# Side-chain swaps in a nanobody against a DUF2017 protein

The target is a DUF2017 domain-containing protein from Verrucomicrobiota.

Target sequence: MRQIEIRLDPALVESLLETINPILEKLESELASPAEFPDEDEILEDFWKSDLLNSQREEMAVIASLFDEDFMQSGRAMIEPQDMDKVIRACSAIRLKLRDTMLGPLSDKQLEEGDLEGLEWTDELQIGYAAYALFASLQELIVSQMSGPGTEEKDPDGLDWGPEDEDLEDER

Starting nanobody, numbered sequentially along the chain: QVQLVESGGGLVQAGGSLRLSCAASGSIARMLTVGWYRQAPGKQRELVAAIILPVTITYADSVKGRFTLSRDNAKNTVYLQMNSLKPEDTAVYYCNVENVLEYWGQGTQVTVSS

The predicted pose of the binder on its target:
Amino acid sequence: MRQIEIRLDPALVESLLETINPILEKLESELASPAEFPDEDEILEDFWKSDLLNSQREEMAVIASLFDEDFMQSGRAMIEPQDMDKVIRACSAIRLKLRDTMLGPLSDKQLEEGDLEGLEWTDELQIGYAAYALFASLQELIVSQMSGPGTEEKDPDGLDWGPEDEDLEDER
Amino acid sequence: QVQLVESGGGLVQAGGSLRLSCAASGSIARMLTVGWYRQAPGKQRELVAAIILPVTITYADSVKGRFTLSRDNAKNTVYLQMNSLKPEDTAVYYCNVENVLEYWGQGTQVTVSS
Repeated sequence: MRQIEIRLDPALVESLLETINPILEKLESELASPAEFPDEDEILEDFWKSDLLNSQREEMAVIASLFDEDFMQSGRAMIEPQDMDKVIRACSAIRLKLRDTMLGPLSDKQLEEGDLEGLEWTDELQIGYAAYALFASLQELIVSQMSGPGTEEKDPDGLDWGPEDEDLEDER
Repeated sequence: QVQLVESGGGLVQAGGSLRLSCAASGSIARMLTVGWYRQAPGKQRELVAAIILPVTITYADSVKGRFTLSRDNAKNTVYLQMNSLKPEDTAVYYCNVENVLEYWGQGTQVTVSS
């Protein structure tokens, strides 16, 4: 049985979670990604949304269980194999909601590449970005472990760093 | 998986300066903390300086005003500029980065002579 152990500073995590709590509360009552139900049947739409939301709430409960009292004392948590997919989906939901709300001033390129130079950091933006990075790192860790210990998942095209994208330049 | 390699240590006279570098084999842009610890012989490893993502920097009281921590995400490198060095700064300095895992370098020796 392969578990994933994570280690984080409990005080940092507590601060991040307290600050993004409004985001987490929204995810209990609304989907992170807009659901478009193309049918006019309001009853079917209600079941559809309720089912999707129930799944999201279960996923959020799983990720919340990682940061329990034991984590707050030790800074360590274990992710069980059966929970890995739920944790990944919860991370995605939190990141999407953060992008739509607290991280609105940041471009997708800044978020993807971590190019933070020249930004004016408010406290809210700092904490929102740190929370985003936490959940991105957690998701990336789990995905790497699902690909197997000896085989790293390759970029599908393998050419993301091709000549047209420019390698790192000496001065940039 | 990230590997860290420190450089820039050495022998220096009191009052002198050194710049430590830590090159990472992968991206450090989204690490929740990046920084430096040190361990003198017979002492516990102690925090010297850390950047808490994105821009919050904390320093040990003993080095405030003398040491400056910075990073260059494009080069995946963390720097510690150490000025006004004292014999008490003599230690092995370790680079550290953390996200949901913790990564350490091998350490670089800094020796400050009287």

All structures and binding effects described here are computed predictions, not measurements.

## The CDR3 and CDR2 loops

The first step is L101R in the binder's CDR3, where the leucine rests against target L141. If the binder is given this swap, it is predicted to bind about as well as before, so the starting design remains the parent sequence, the best so far. The pose shifts, but the arginine still touches L141, and its long carbon stem probably stands in for the leucine.

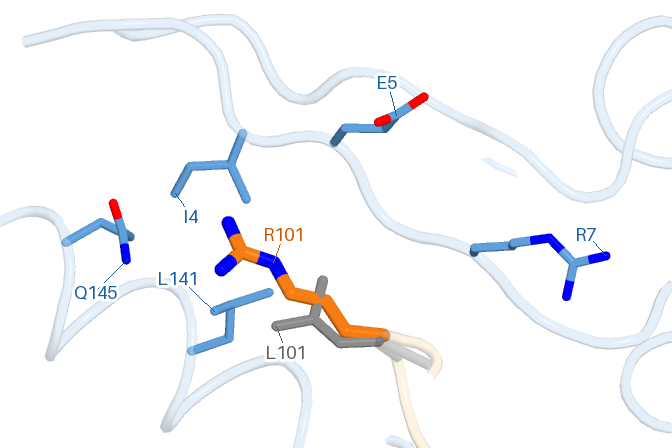
L101R beside target R7, L141 and Q145, with the old side chain gray, the new one orange and target residues blue. In every panel, a dashed line is a polar contact in that particular model; the text goes by what most predictions agree on, which may be fewer bonds.

Next is I52V+P54F in CDR2. Binder I52 only grazes target L12, while P54 lies against target W121, Q126 and Y129. The pair yields a binder predicted to grip more firmly, and it becomes the parent sequence.

In a shifted pose, F54 meets target W121, Y129 and A130, and V52 brushes Q126. Binder L53 moves from target Y129 to L12 and gains a backbone hydrogen bond to Q126. A phenyl ring plausibly suits this aromatic patch, though the step cannot divide the credit between the swaps.

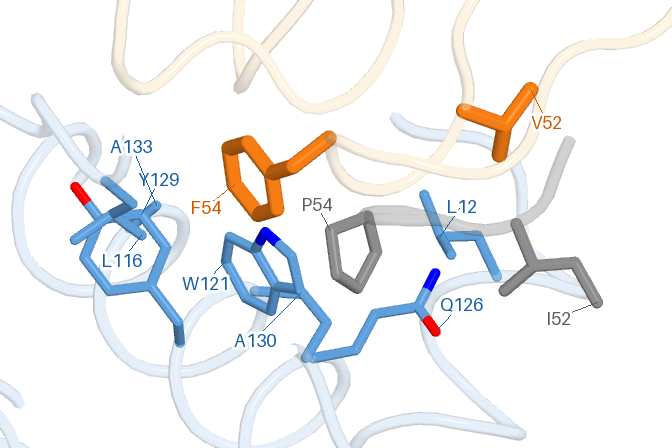
I52V+P54F with target L12, W121, Q126, Y129 and A130.

V100L changes a CDR3 valine that touches target L8, S137 and L138 and forms a backbone-to-backbone hydrogen bond with R7. What it produces is weaker predicted binding, so the valine stays. The leucine keeps those contacts and adds target I6 and L134, but the pose moves. The larger side chain may fit only by pushing the binder out of a better position.

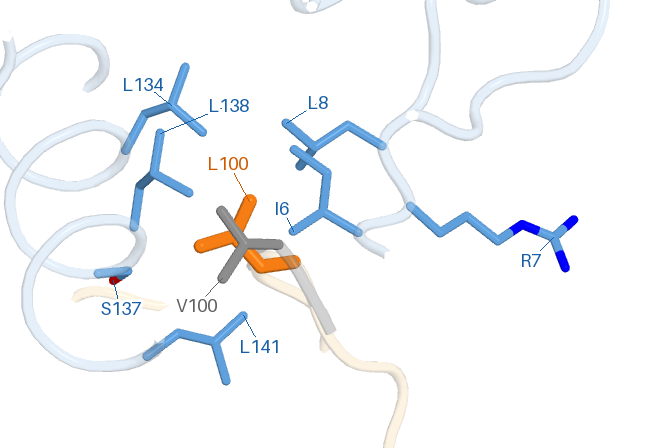
V100L among target I6, R7, L8, L134, S137 and L138.

## CDR1 position 32 and the target surface from W121 to S137

L32N replaces a CDR1 leucine that sits against target L12, A130 and L134. With this swap, the binder is expected to bind far worse, and the parent sequence is kept. No reliable bound arrangement emerges, so there are no new contacts to inspect. Presumably a polar amide is costly to bury among these nonpolar side chains.

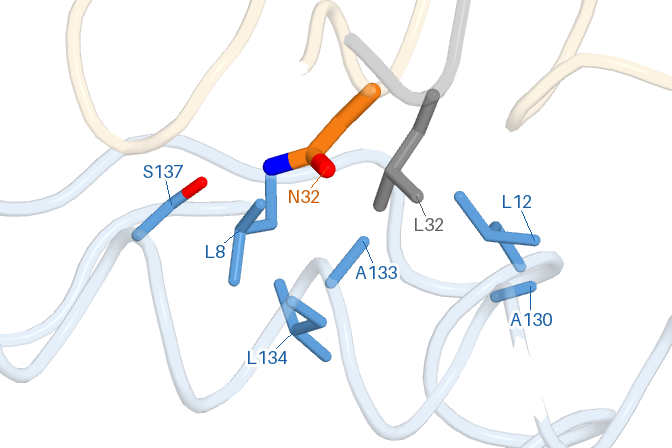
L32N with target L8, L12, A130 and L134.

V55R alters a CDR2 valine in contact with target W121 and Q126. It yields a binder expected to hold the target more firmly than the parent sequence does, and it is carried forward.

The arginine keeps both contacts and adds a salt bridge to target D123, along with hydrogen bonds to Q126 and the T122 backbone. Binder F54 also reaches target A133, while binder L32 loses target L12. The likely explanation is that the arginine's stem does the valine's job while its charged tip reaches polar partners farther out.

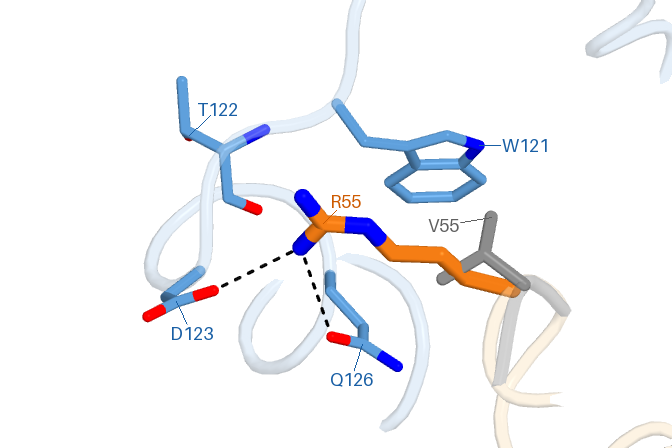
V55R beside target W121, T122, D123 and Q126.

R55S+N99G changes that arginine together with CDR3's N99, which lies against target S137 and hydrogen-bonds to it and to the A133 backbone. The predicted result is weaker binding, and neither swap is kept. S55 still touches target W121 and bonds to Q126, but the links to T122 and D123 are gone. G99 only skims target R7 and L8. Both sites give up polar interactions, so either could account for the decline.

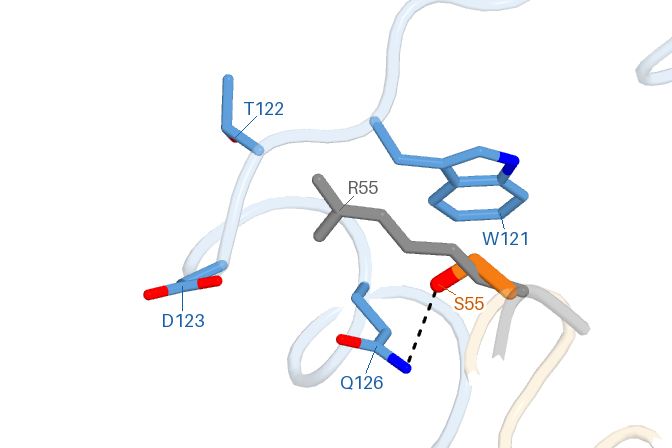
The R55S swap with target W121, T122, D123 and Q126.

F54G+R55Y changes neighboring CDR2 residues. In the parent sequence, F54 contacts target W121, Y129, A130 and A133, and R55 engages W121, T122, D123 and Q126. Given both swaps, the binder is predicted to bind much worse, so the pair is dropped. It cannot be placed on the target with confidence. Losing the phenyl ring at 54, the charge at 55 or both could be responsible.

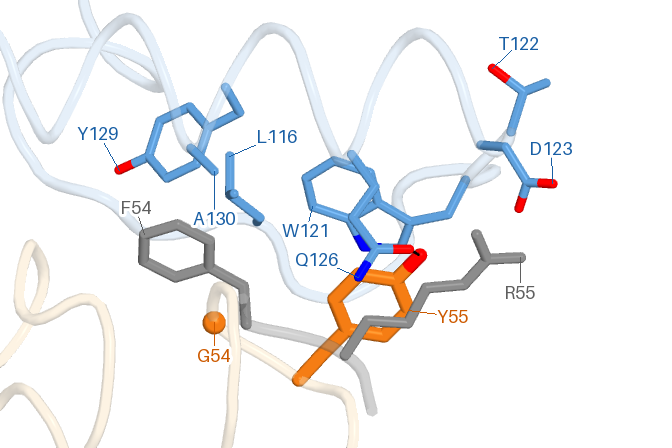
F54G+R55Y with target W121, D123, Q126, Y129 and A130.

N99L puts a nonpolar residue of similar size in place of the CDR3 asparagine that bonds to target S137 and the A133 backbone. It yields a binder with a far looser predicted grip, and N99 stays. The modelled complex is too uncertain to read. Leucine's side chain cannot form hydrogen bonds, which suggests that this site depends on the amide's chemistry as well as its size.

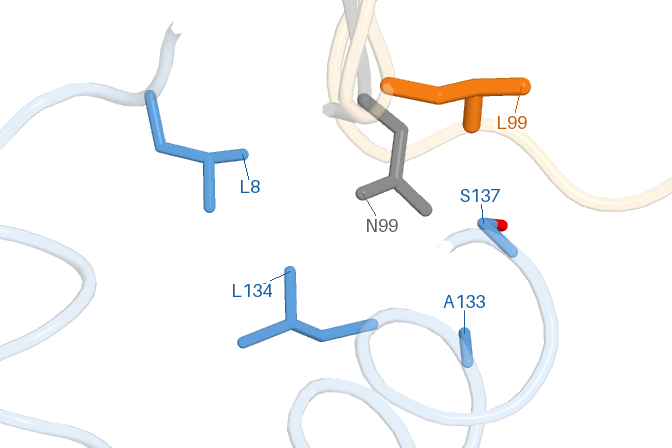
N99L near target L8, A133, L134 and S137.

L32I exchanges the CDR1 leucine, now touching target A130 and L134, for its isomer. What this produces is weaker computed binding, so the leucine is retained. I32 keeps L134 but misses A130, and binder N99 loses its bond to the target A133 backbone. A new bond from framework N73 to the target G114 backbone evidently does not compensate. Hydrophobicity alone seems insufficient here, perhaps because isoleucine branches closer to the backbone and fills the space differently.

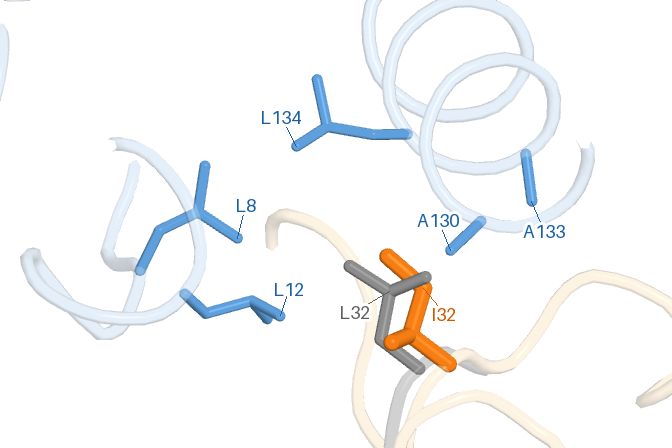
L32I with target L12, A130, A133 and L134.

## CDR2 around target Q126 and Y129

In L53S+T56I, both of the original binder residues engage target Q126. L53 leans on it and on L12 and bonds to Q126 through its own backbone, while T56 supplies a further hydrogen bond. If the binder takes these swaps, it is expected to bind worse, and the parent sequence stands.

S53 keeps the backbone bond and adds a side-chain bond to Q126, but gives up the leucine's packing. I56 makes only glancing contact with Q126. Binder L32 and V52 pick up target L12. The cost could lie in the smaller nonpolar surface at 53, the missing hydroxyl at 56 or both.

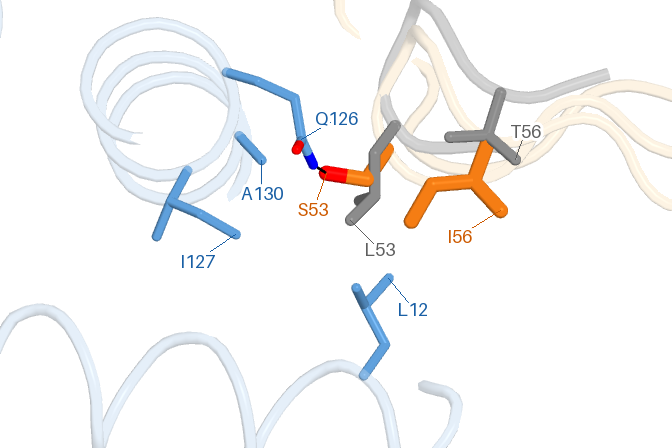
L53S+T56I beside target L12, Q126, I127 and A130.

F54G now comes alone, removing the ring that lies against target W121, Y129, A130 and A133. It yields a binder predicted to grip far less firmly, so F54 stays. No trustworthy pose is found. This swap is therefore enough for a large loss even with R55 intact, probably because glycine leaves the patch uncovered and makes the loop more flexible.

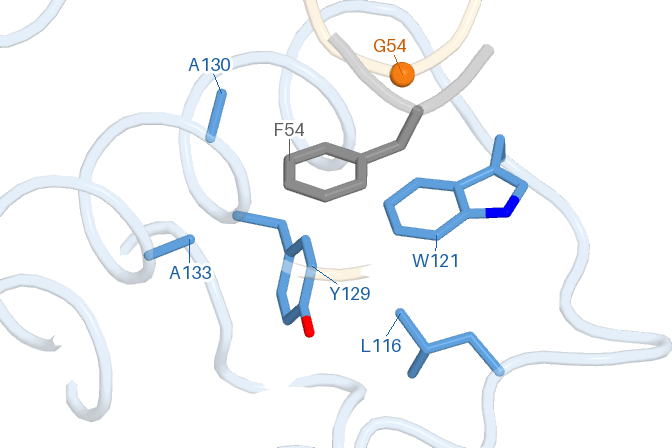
F54G with target L116, W121, Y129, A130 and A133.

T56K puts a long, positively charged side chain where the binder's threonine hydrogen-bonds to target Q126. What follows is much weaker predicted binding, and the swap is discarded. The lysine finds no lasting partner on the target, although binder N73 gains its bond to the target G114 backbone. A short hydroxyl side chain seems well placed for Q126, a role that neither lysine nor the earlier isoleucine fills. The contacts alone do not explain why the drop is so large.

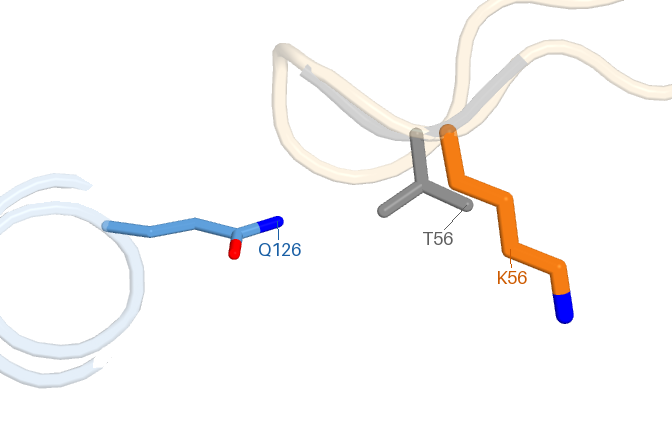
T56K next to target Q126.

## CDR1 and CDR3 along the target's A133 to L141 stretch

R30Y changes a CDR1 arginine that touches target A133 and A136 and bonds to the backbones of L111 and E112. It also sits close to target R95, another positive charge. With tyrosine here, the binder is predicted to bind better, and this becomes the parent sequence.

Y30 keeps the L111 backbone bond, hydrogen-bonds to E112 and spreads across target Y132, A133, A136 and E140. The gain plausibly comes from broader packing and relief of the repulsion from R95. The bond from binder N73 to target G114 also appears, but it has turned up in rejected variants too, so it is a poor explanation by itself.

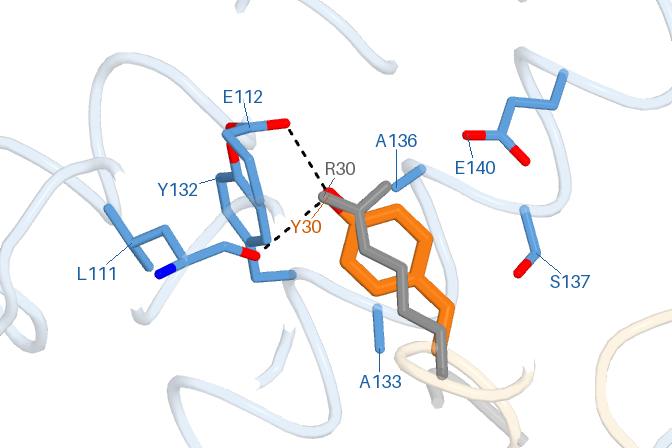
R30Y among target L111, E112, Y132, A133, A136 and E140.

N99K returns to the CDR3 asparagine and its hydrogen bonds with target S137 and the A133 backbone. The swap yields a binder expected to hold on far less firmly, so N99 is kept. The lysine still touches S137 and forms a salt bridge with target E140, but both hydrogen bonds vanish. Binder Y30 also loses its bond to target E112 while gaining contact with Y129. A new charge pair apparently cannot replace the asparagine's closely fitted bonds.

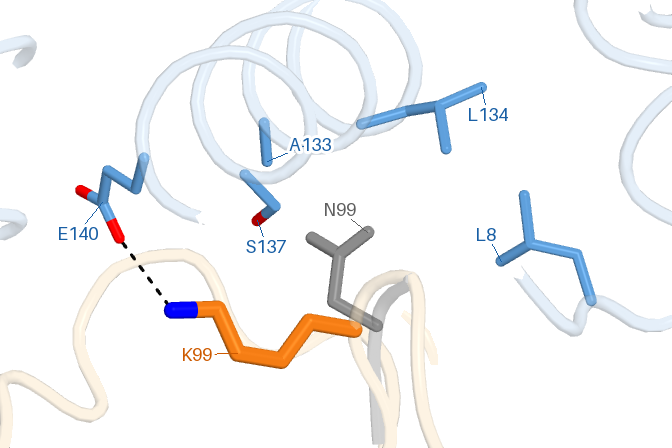
N99K with target A133, L134, S137 and E140.

L53Y+V100W enlarges residues in CDR2 and CDR3. Binder L53 contacts target L12 and Q126, and V100 nestles among target I6, L8, S137, L138 and L141 while pairing with the R7 backbone. What the combination produces is far weaker modelled binding, and it is not adopted.

Y53 touches target L12, L16 and A130 but loses the backbone bond to Q126. W100 reaches target F67 and L134 and bonds to S137 and the L134 backbone, while letting go of L141. Binder N99 loses its bond to target A133. The bulky rings may displace interactions worth more than those they add, though neither swap can be blamed individually.

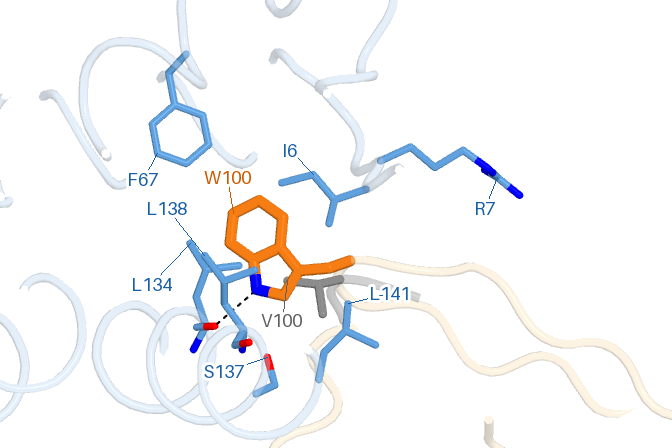
The V100W swap among target I6, R7, F67, L134, S137 and L138.

## CDR2 at the L116, W121 and Y129 patch

V52I+F54L restores the original isoleucine at binder position 52, where valine just brushes target Q126. It also replaces the ring that now contacts target L116, W121, Y129, A130 and A133. Given this pair, the binder is expected to bind far worse, so the parent sequence is unchanged.

The pose shifts, and L54 retains only Y129 and A130, while I52 remains marginal. Binder Y30 loses its interactions with target E112, Y132 and E140. The contacts point toward position 54, but this step does not isolate it.

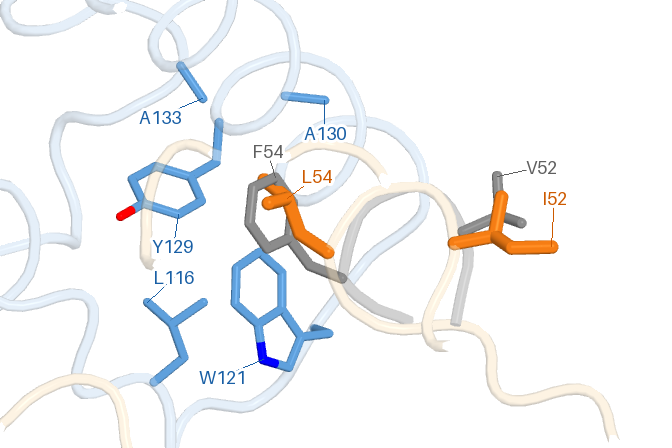
V52I+F54L with target L116, W121, Y129, A130 and A133.

F54V replaces the same ring, with its contacts from target L116 to A133, and leaves position 52 alone. It yields a binder whose predicted grip is much weaker, and the phenylalanine stays. Like leucine, valine reaches only target Y129 and A130. Binder L53 trades packing against target Q126 for L16, and binder Y30 loses target E112 and E140. The ring appears both to span the patch and to hold the binder in a position that suits CDR1.

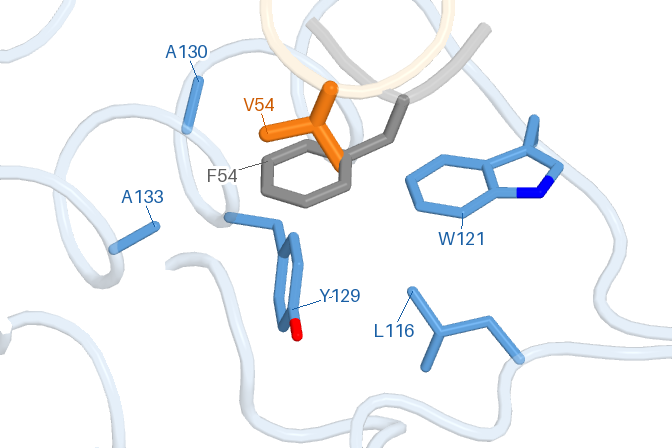
F54V beside target L116, W121, Y129, A130 and A133.

## The whole interface

The best design carries R30Y+I52V+P54F+V55R. It is predicted to bind far better than the starting nanobody, and its interface is modelled with confidence.

Final sequence: QVQLVESGGGLVQAGGSLRLSCAASGSIAYMLTVGWYRQAPGKQRELVAAIVLFRTITYADSVKGRFTLSRDNAKNTVYLQMNSLKPEDTAVYYCNVENVLEYWGQGTQVTVSS

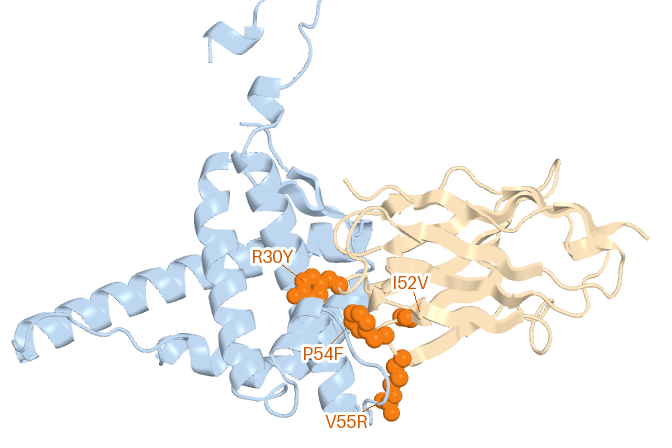
The final complex, with the target pale blue, the binder pale orange and the side chains that differ from the start as orange spheres.

In CDR2, the predictions favor phenylalanine at 54 to cover the target patch around L116, W121 and Y129, and arginine at 55 to lie against W121 while reaching D123. Binder L53 and the short, polar T56 hold target Q126. Valine at 52 arrives together with F54 and has no demonstrated benefit of its own.

In CDR1, they favor tyrosine over arginine at 30, near target R95, and leucine at 32 against target L12, A130 and L134. In CDR3, they favor asparagine at 99 for its bonds to target A133 and S137, and a compact valine at 100, whose backbone pairs with target R7. Binder E102 forms a salt bridge with R7 but is never varied, and position 101 tolerates arginine.

The changes to avoid are shrinking 54, putting a polar or differently branched residue at 32, giving up the hydrogen bonds at 56 or 99, and adding bulk at 100. On this target, new contacts tend not to improve predicted binding when they come at the expense of these interactions.